# Editing a minibinder against a BFN domain-containing protein

The target is a bacterial BFN domain-containing protein: MVQVELSKIIIDEKRQDQIIVLKEKNGDRQLPIVIGFLEASSIKMKLAGVEPPRPMTHDLLVSTFEGLDAKLERLIIDKMVNNTFHAKLEFKTKGGEIRIIDARPSDGIALAVRTSAAIFVEEDVLKKAAITKIE

The starting minibinder, our first baseline, is: QSLNEEIFDRAMLIGRILAKDRGLSPSAAYSIARPIFIQLFKRETGSTSLEEALRVYREYEAEARRRQ

Every structure and outcome here comes from a computer prediction, with nothing measured in the lab.

1. Would the binder bind better or worse after I32L+Q39W? Its I32 rests on target I131, while Q39 hydrogen-bonds to the target backbone at P32 and V34 and touches I33, V34 and F85. Far worse, the prediction says. The mutant has no reliable bound position, so neither edit can be singled out.

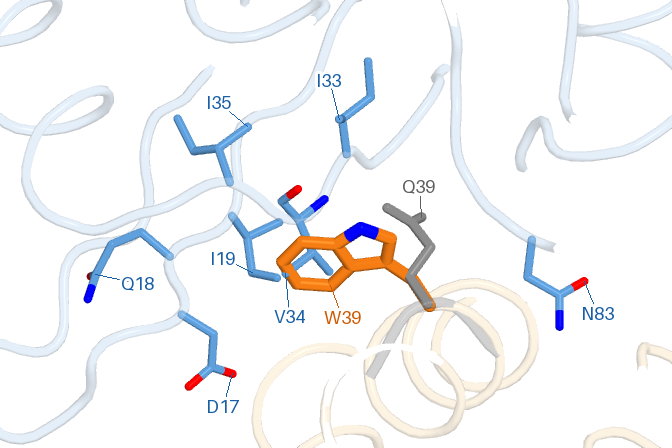
Q39W overlaid on the baseline pose, with the old side chain gray, the new one orange and target residues, including I33, V34 and N83, blue. Throughout, dashed lines are the polar contacts of just the one model drawn; a bond that most other predictions lack is treated as absent in the text.

2. What is the expected outcome of I32W+Q39L? The same binder residues change: I32, against target I131, and Q39, bonded to the target backbone. Probably much weaker binding. Again no convincing complex forms. Leucine's side chain cannot make glutamine's hydrogen bonds, which may matter, though the bulky tryptophan could also contribute.

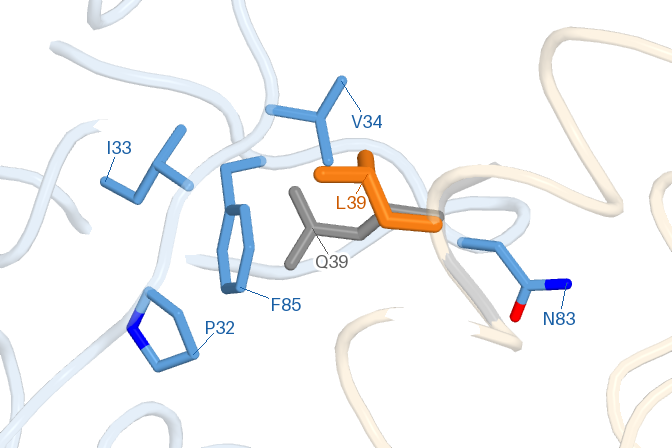
Q39L overlaid on the baseline pose, beside target P32, V34 and F85.

3. Does R10W favour binding or disfavour it? In the binder's first helix, R10 forms a salt bridge with target D17 and lies against the like-charged R15. The edit strongly disfavours predicted binding. Losing the salt bridge may be costly in this baseline, but there is no dependable pose to check that against.

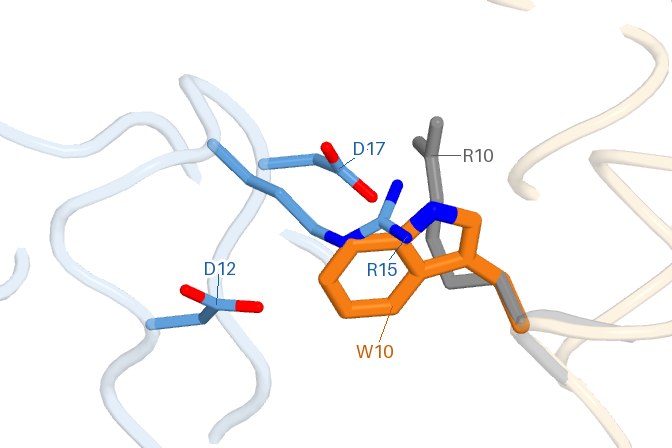
R10W overlaid on the baseline pose, near target D12, R15 and D17.

4. Does T48L improve or worsen binding? T48 sits in a binder loop, touching target N82. It worsens it greatly, by prediction, and the binder's placement becomes uncertain. A small polar residue may suit this loop better than a greasy one, though no new contacts are available to confirm it.

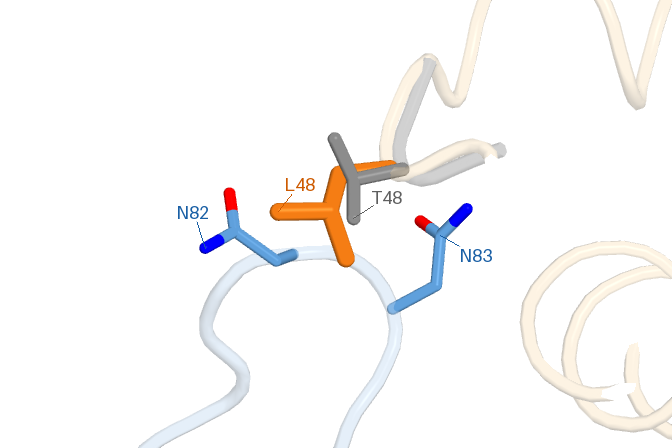
T48L overlaid on the baseline pose, with target N82 and N83.

5. Could E44R boost affinity for the target? E44, in the binder's second helix, lies near target D17, another negative charge. Yes, a boost is predicted. R44 sits near the positive target R15, but the repulsion with D17 is gone, and D17 now pairs with binder R43 instead of R10. That relief probably outweighs the new mismatch. This mutant becomes the baseline.

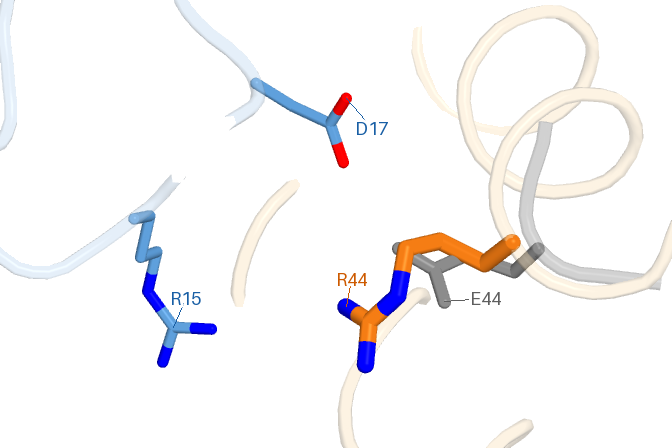
E44R with target R15 and D17.

6. Would the binder do better or worse with Q39V? Q39 bonds to the backbone of target P32 and V34 and nestles against I33, V34 and F85. Much worse, in the model. Valine touches only V34, and binder I14, L18 and K42 each lose a contact. It apparently lacks both the reach and the polar groups to hold this target strand.

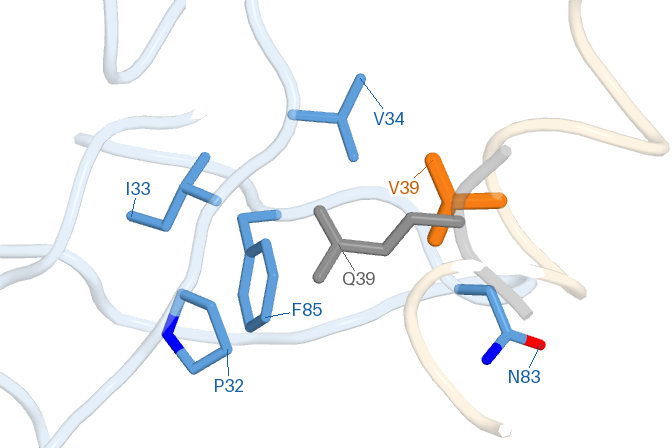
Q39V among target P32, I33, V34 and F85.

7. What should we expect from I14L? In the binder's first helix, I14 presses against target I10 and I19. Binding is expected to stay about the same. Leucine keeps both partners, so this hydrophobic patch seems to accept either shape. Elsewhere some contacts form and others go, including the salt bridge from binder E6 to target R15. The baseline keeps I14.

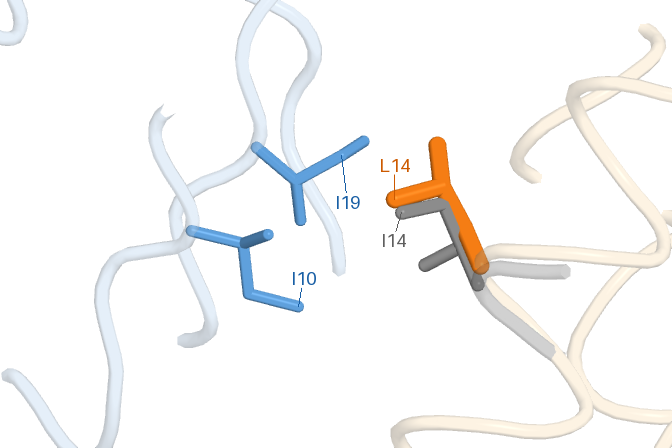
I14L against target I10 and I19.

8. Is E6F favourable or unfavourable for binding? E6, early in the binder's first helix, makes that salt bridge with target R15. Unfavourable, as computed. Phenylalanine leans on R15, binder R44 pairs with target D17, and binder K42 leaves target N82. Mutant 7 loses the same bridge without penalty, so the contacts don't fully explain this result.

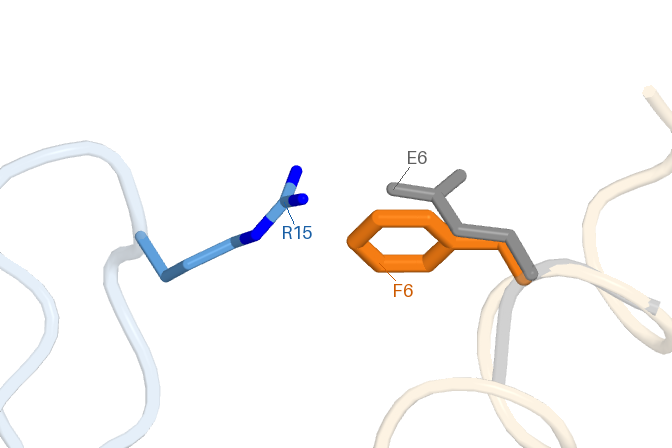
E6F beside target R15.

9. Will I36A+R43Q improve binding or worsen it? Binder I36 touches target P32, while R43 forms a salt bridge with target D17 and lies along V34 and I35. It worsens predicted binding sharply. The binder shifts, leaving A36 grazing target I134 and Q43 just reaching target K127 and A130. Removing hydrophobic bulk and a charge pair together probably unseats the second helix, though each edit's share is unknown.

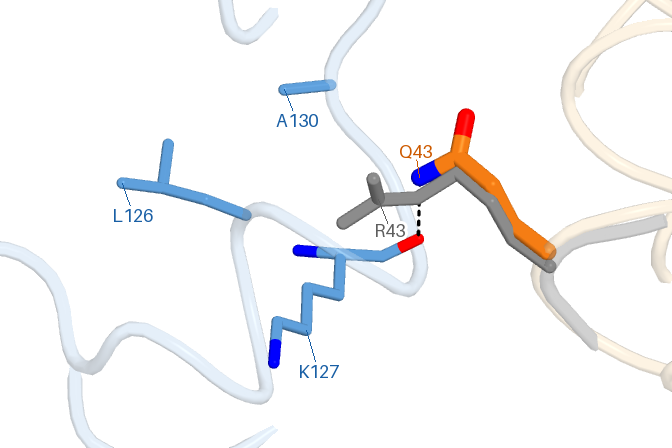
R43Q near target L126, K127 and A130, with the baseline binder overlaid on the mutant's pose.

10. Could I38Y+Q39L strengthen binding? Binder I38 touches target N83, and Q39 holds the backbone of target P32 and V34. No, a large drop is predicted. Y38 gains a backbone hydrogen bond with N83, and L39 fits against target P32, V34 and F85 without glutamine's bonds. Filling the space seems insufficient, although tyrosine may share the blame.

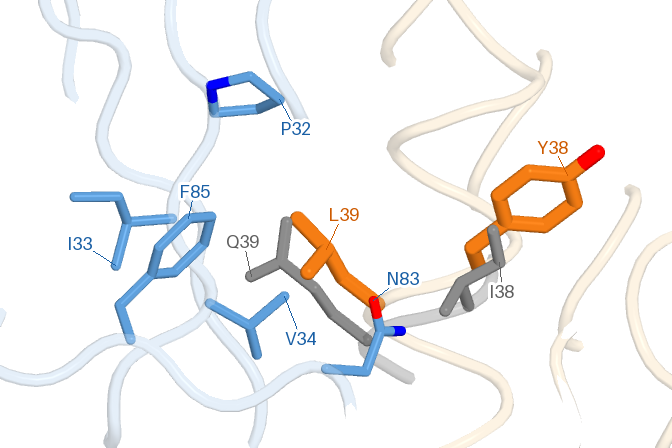
I38Y+Q39L with target P32, V34, N83 and F85.

11. Would binding be better or worse after A28E+Q39R? Binder A28 only brushes target E135, whereas Q39 is bonded to the target strand. Far worse, according to the model. E28 skims target I134. R39 keeps the bond to target P32 but loses the one to V34, and binder contacts with target K8, N82 and N83 thin out. Arginine may fit the strand poorly, though its effect isn't isolated.

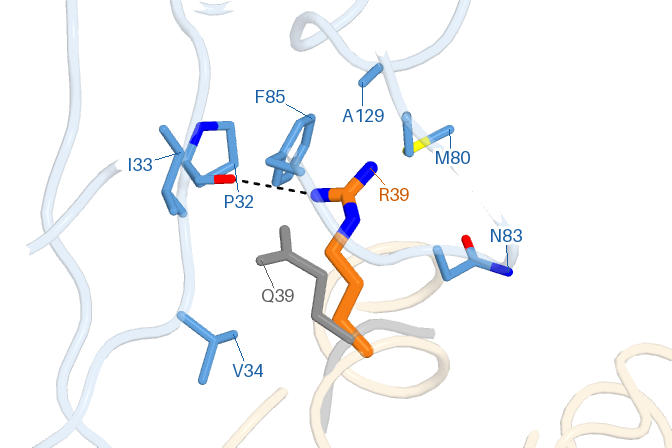
Q39R among target P32, V34, M80 and F85.

12. What is the expected outcome of R10W on the present baseline? Binder R10 now forms a salt bridge with target D12, bonds to the backbone of D17 and lies against the positive R15. Improved binding is predicted. Tryptophan rests on D12 and R15 and keeps the backbone bond, probably preserving the fit without the repulsion. Binder I17 also reaches target I10, R44 bonds to target Q16, and E6 trades its bridge to R15 for a backbone hydrogen bond. Only E44R separates this from mutant 3, perhaps mattering because R43 has taken over the pairing with D17. R10W joins the baseline.

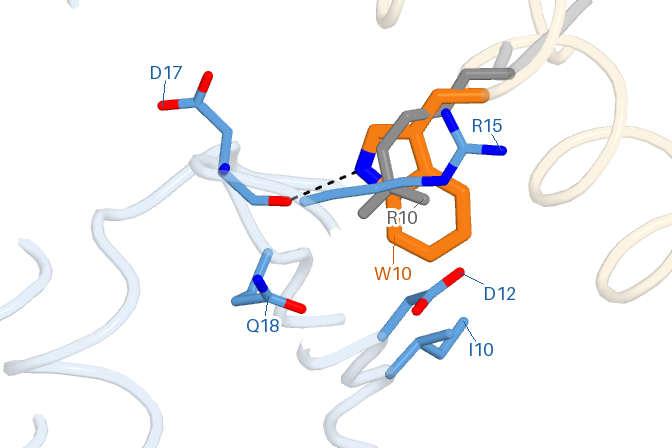
R10W with target I10, D12, R15 and D17.

13. Does R22M+K42T favour binding or disfavour it? Binder R22 bonds to the backbone of target D28 and T132, and K42 lies against target N82 and N83. It favours it, in the prediction. M22 settles against target Q30 and I131, while T42 hydrogen-bonds to N83. Nonpolar packing, the new polar bond or both could be responsible. Both edits enter the baseline.

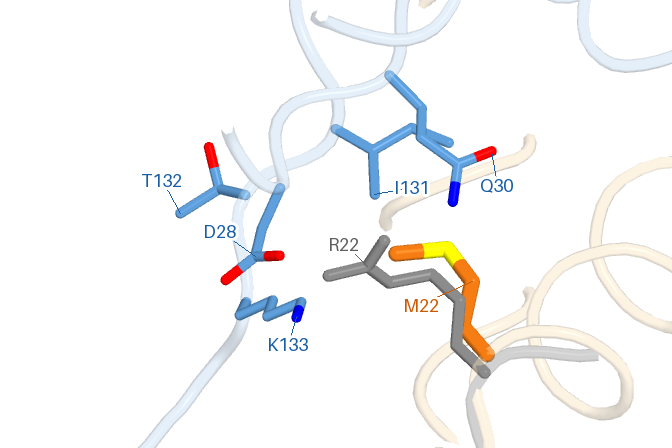
R22M with target D28, Q30, I131 and T132.

14. Does R44Q+S49D improve or worsen binding? Binder R44 touches and bonds to target Q16, and loop residue S49 hardly reaches target N83. Neither; the prediction looks neutral. Q44 stays against Q16 and bonds to target D17, while D49 finds no lasting partner. Position 44 may not need a positive charge. The baseline stands.

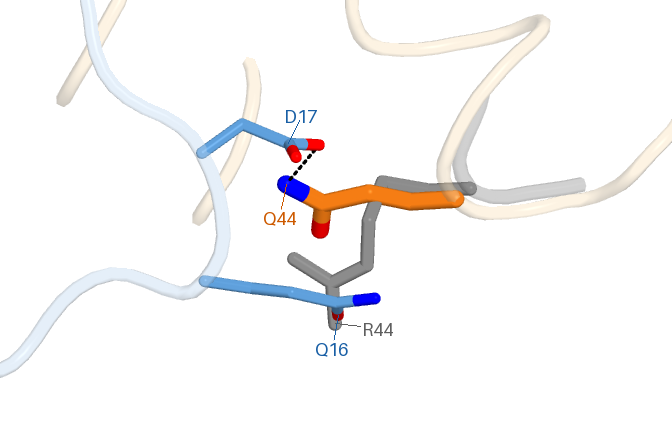
R44Q beside target Q16 and D17.

15. Could L50Y raise affinity? L50, in the binder's third helix, makes only glancing contact with target N83. No, predicted binding stays level. Tyrosine likewise just grazes N83, so its ring and hydroxyl probably have little to engage. The edit is not kept.

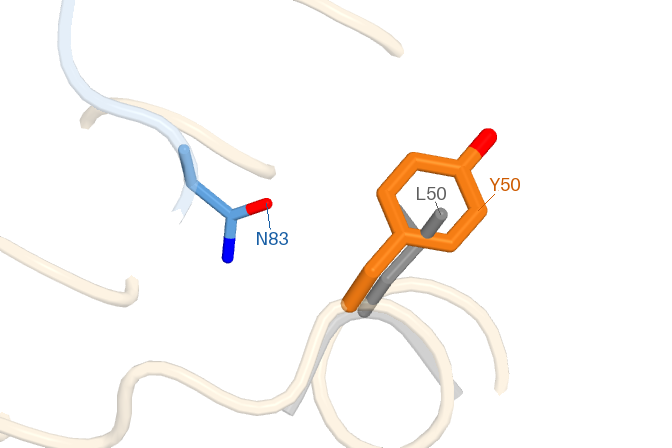
L50Y near target N83.

16. Would the binder bind better or worse with S49F+L50Y? Both original residues sit at the fringe of the interface, scarcely meeting target N83. Neither; modelled binding is similar. Both rings remain marginal contacts, suggesting that extra bulk here adds little buried surface. The baseline is unchanged.

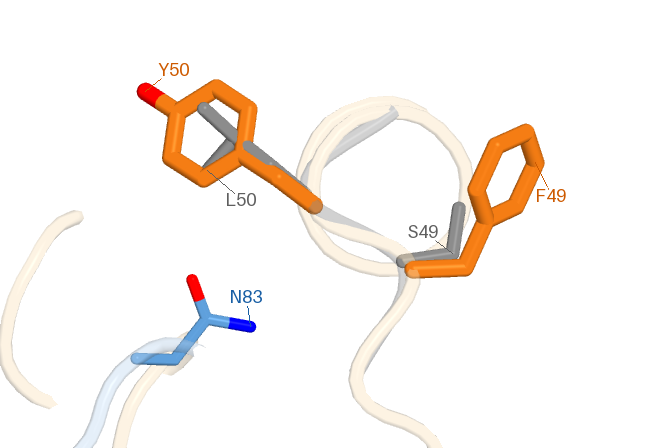
S49F+L50Y near target N83.

17. What outcome is expected from R44E? Binder R44 rests on target Q16 and hydrogen-bonds to it. Binding is predicted to weaken. Glutamate gives up Q16 and puts a negative charge back beside target D17. Repulsion is the likely cause, consistent with mutant 5, and R44 stays.

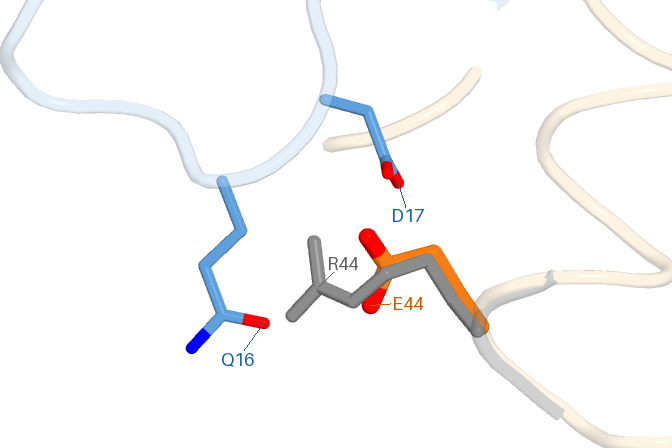
R44E with target Q16 and D17.

The best design overall is mutant 13, which carries R10W+R22M+K42T+E44R and is predicted to bind far better than the start: QSLNEEIFDWAMLIGRILAKDMGLSPSAAYSIARPIFIQLFTRRTGSTSLEEALRVYREYEAEARRRQ

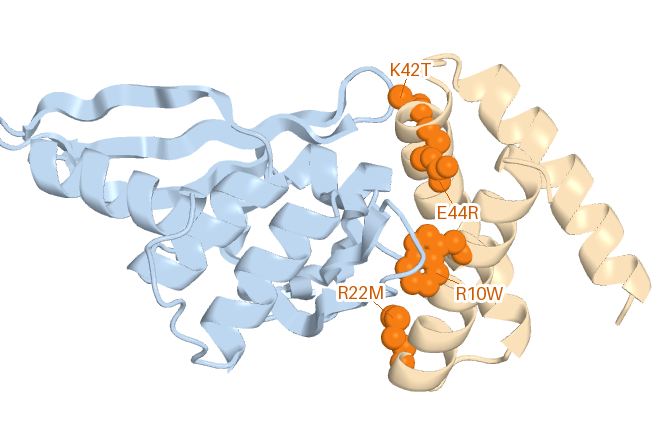
The final complex, with the target pale blue, the binder pale orange and the side chains that differ from the start as orange spheres.

So what does this target want? The predictions favour glutamine at binder position 39, where its amide bonds to the backbone of target P32 and V34. Every mutant that replaces it fares far worse, although only Q39V tests the position alone. Hydrophobic binder residues supply the surrounding contacts: I14 and I17 on target I10, L18 on V21, I32 on I131, I36 on P32 and L40 on V34. Leucine serves about equally well at position 14.

Near target D12, R15 and D17, the predictions favour binder R43 as the partner for D17, with arginine or perhaps glutamine at 44 and glutamate over phenylalanine at 6. Tryptophan at binder position 10 helps with R44 present but hurts badly with E44. Binder M22 and T42 are favoured as a pair, one against target Q30 and I131, the other bonded to target N83.

The binder changes to avoid, on these predictions, are a negative charge at 44, leucine in place of T48, and trimming I36 and R43 together. Aromatic rings at 49 and 50, where the target is almost out of reach, bring no expected gain.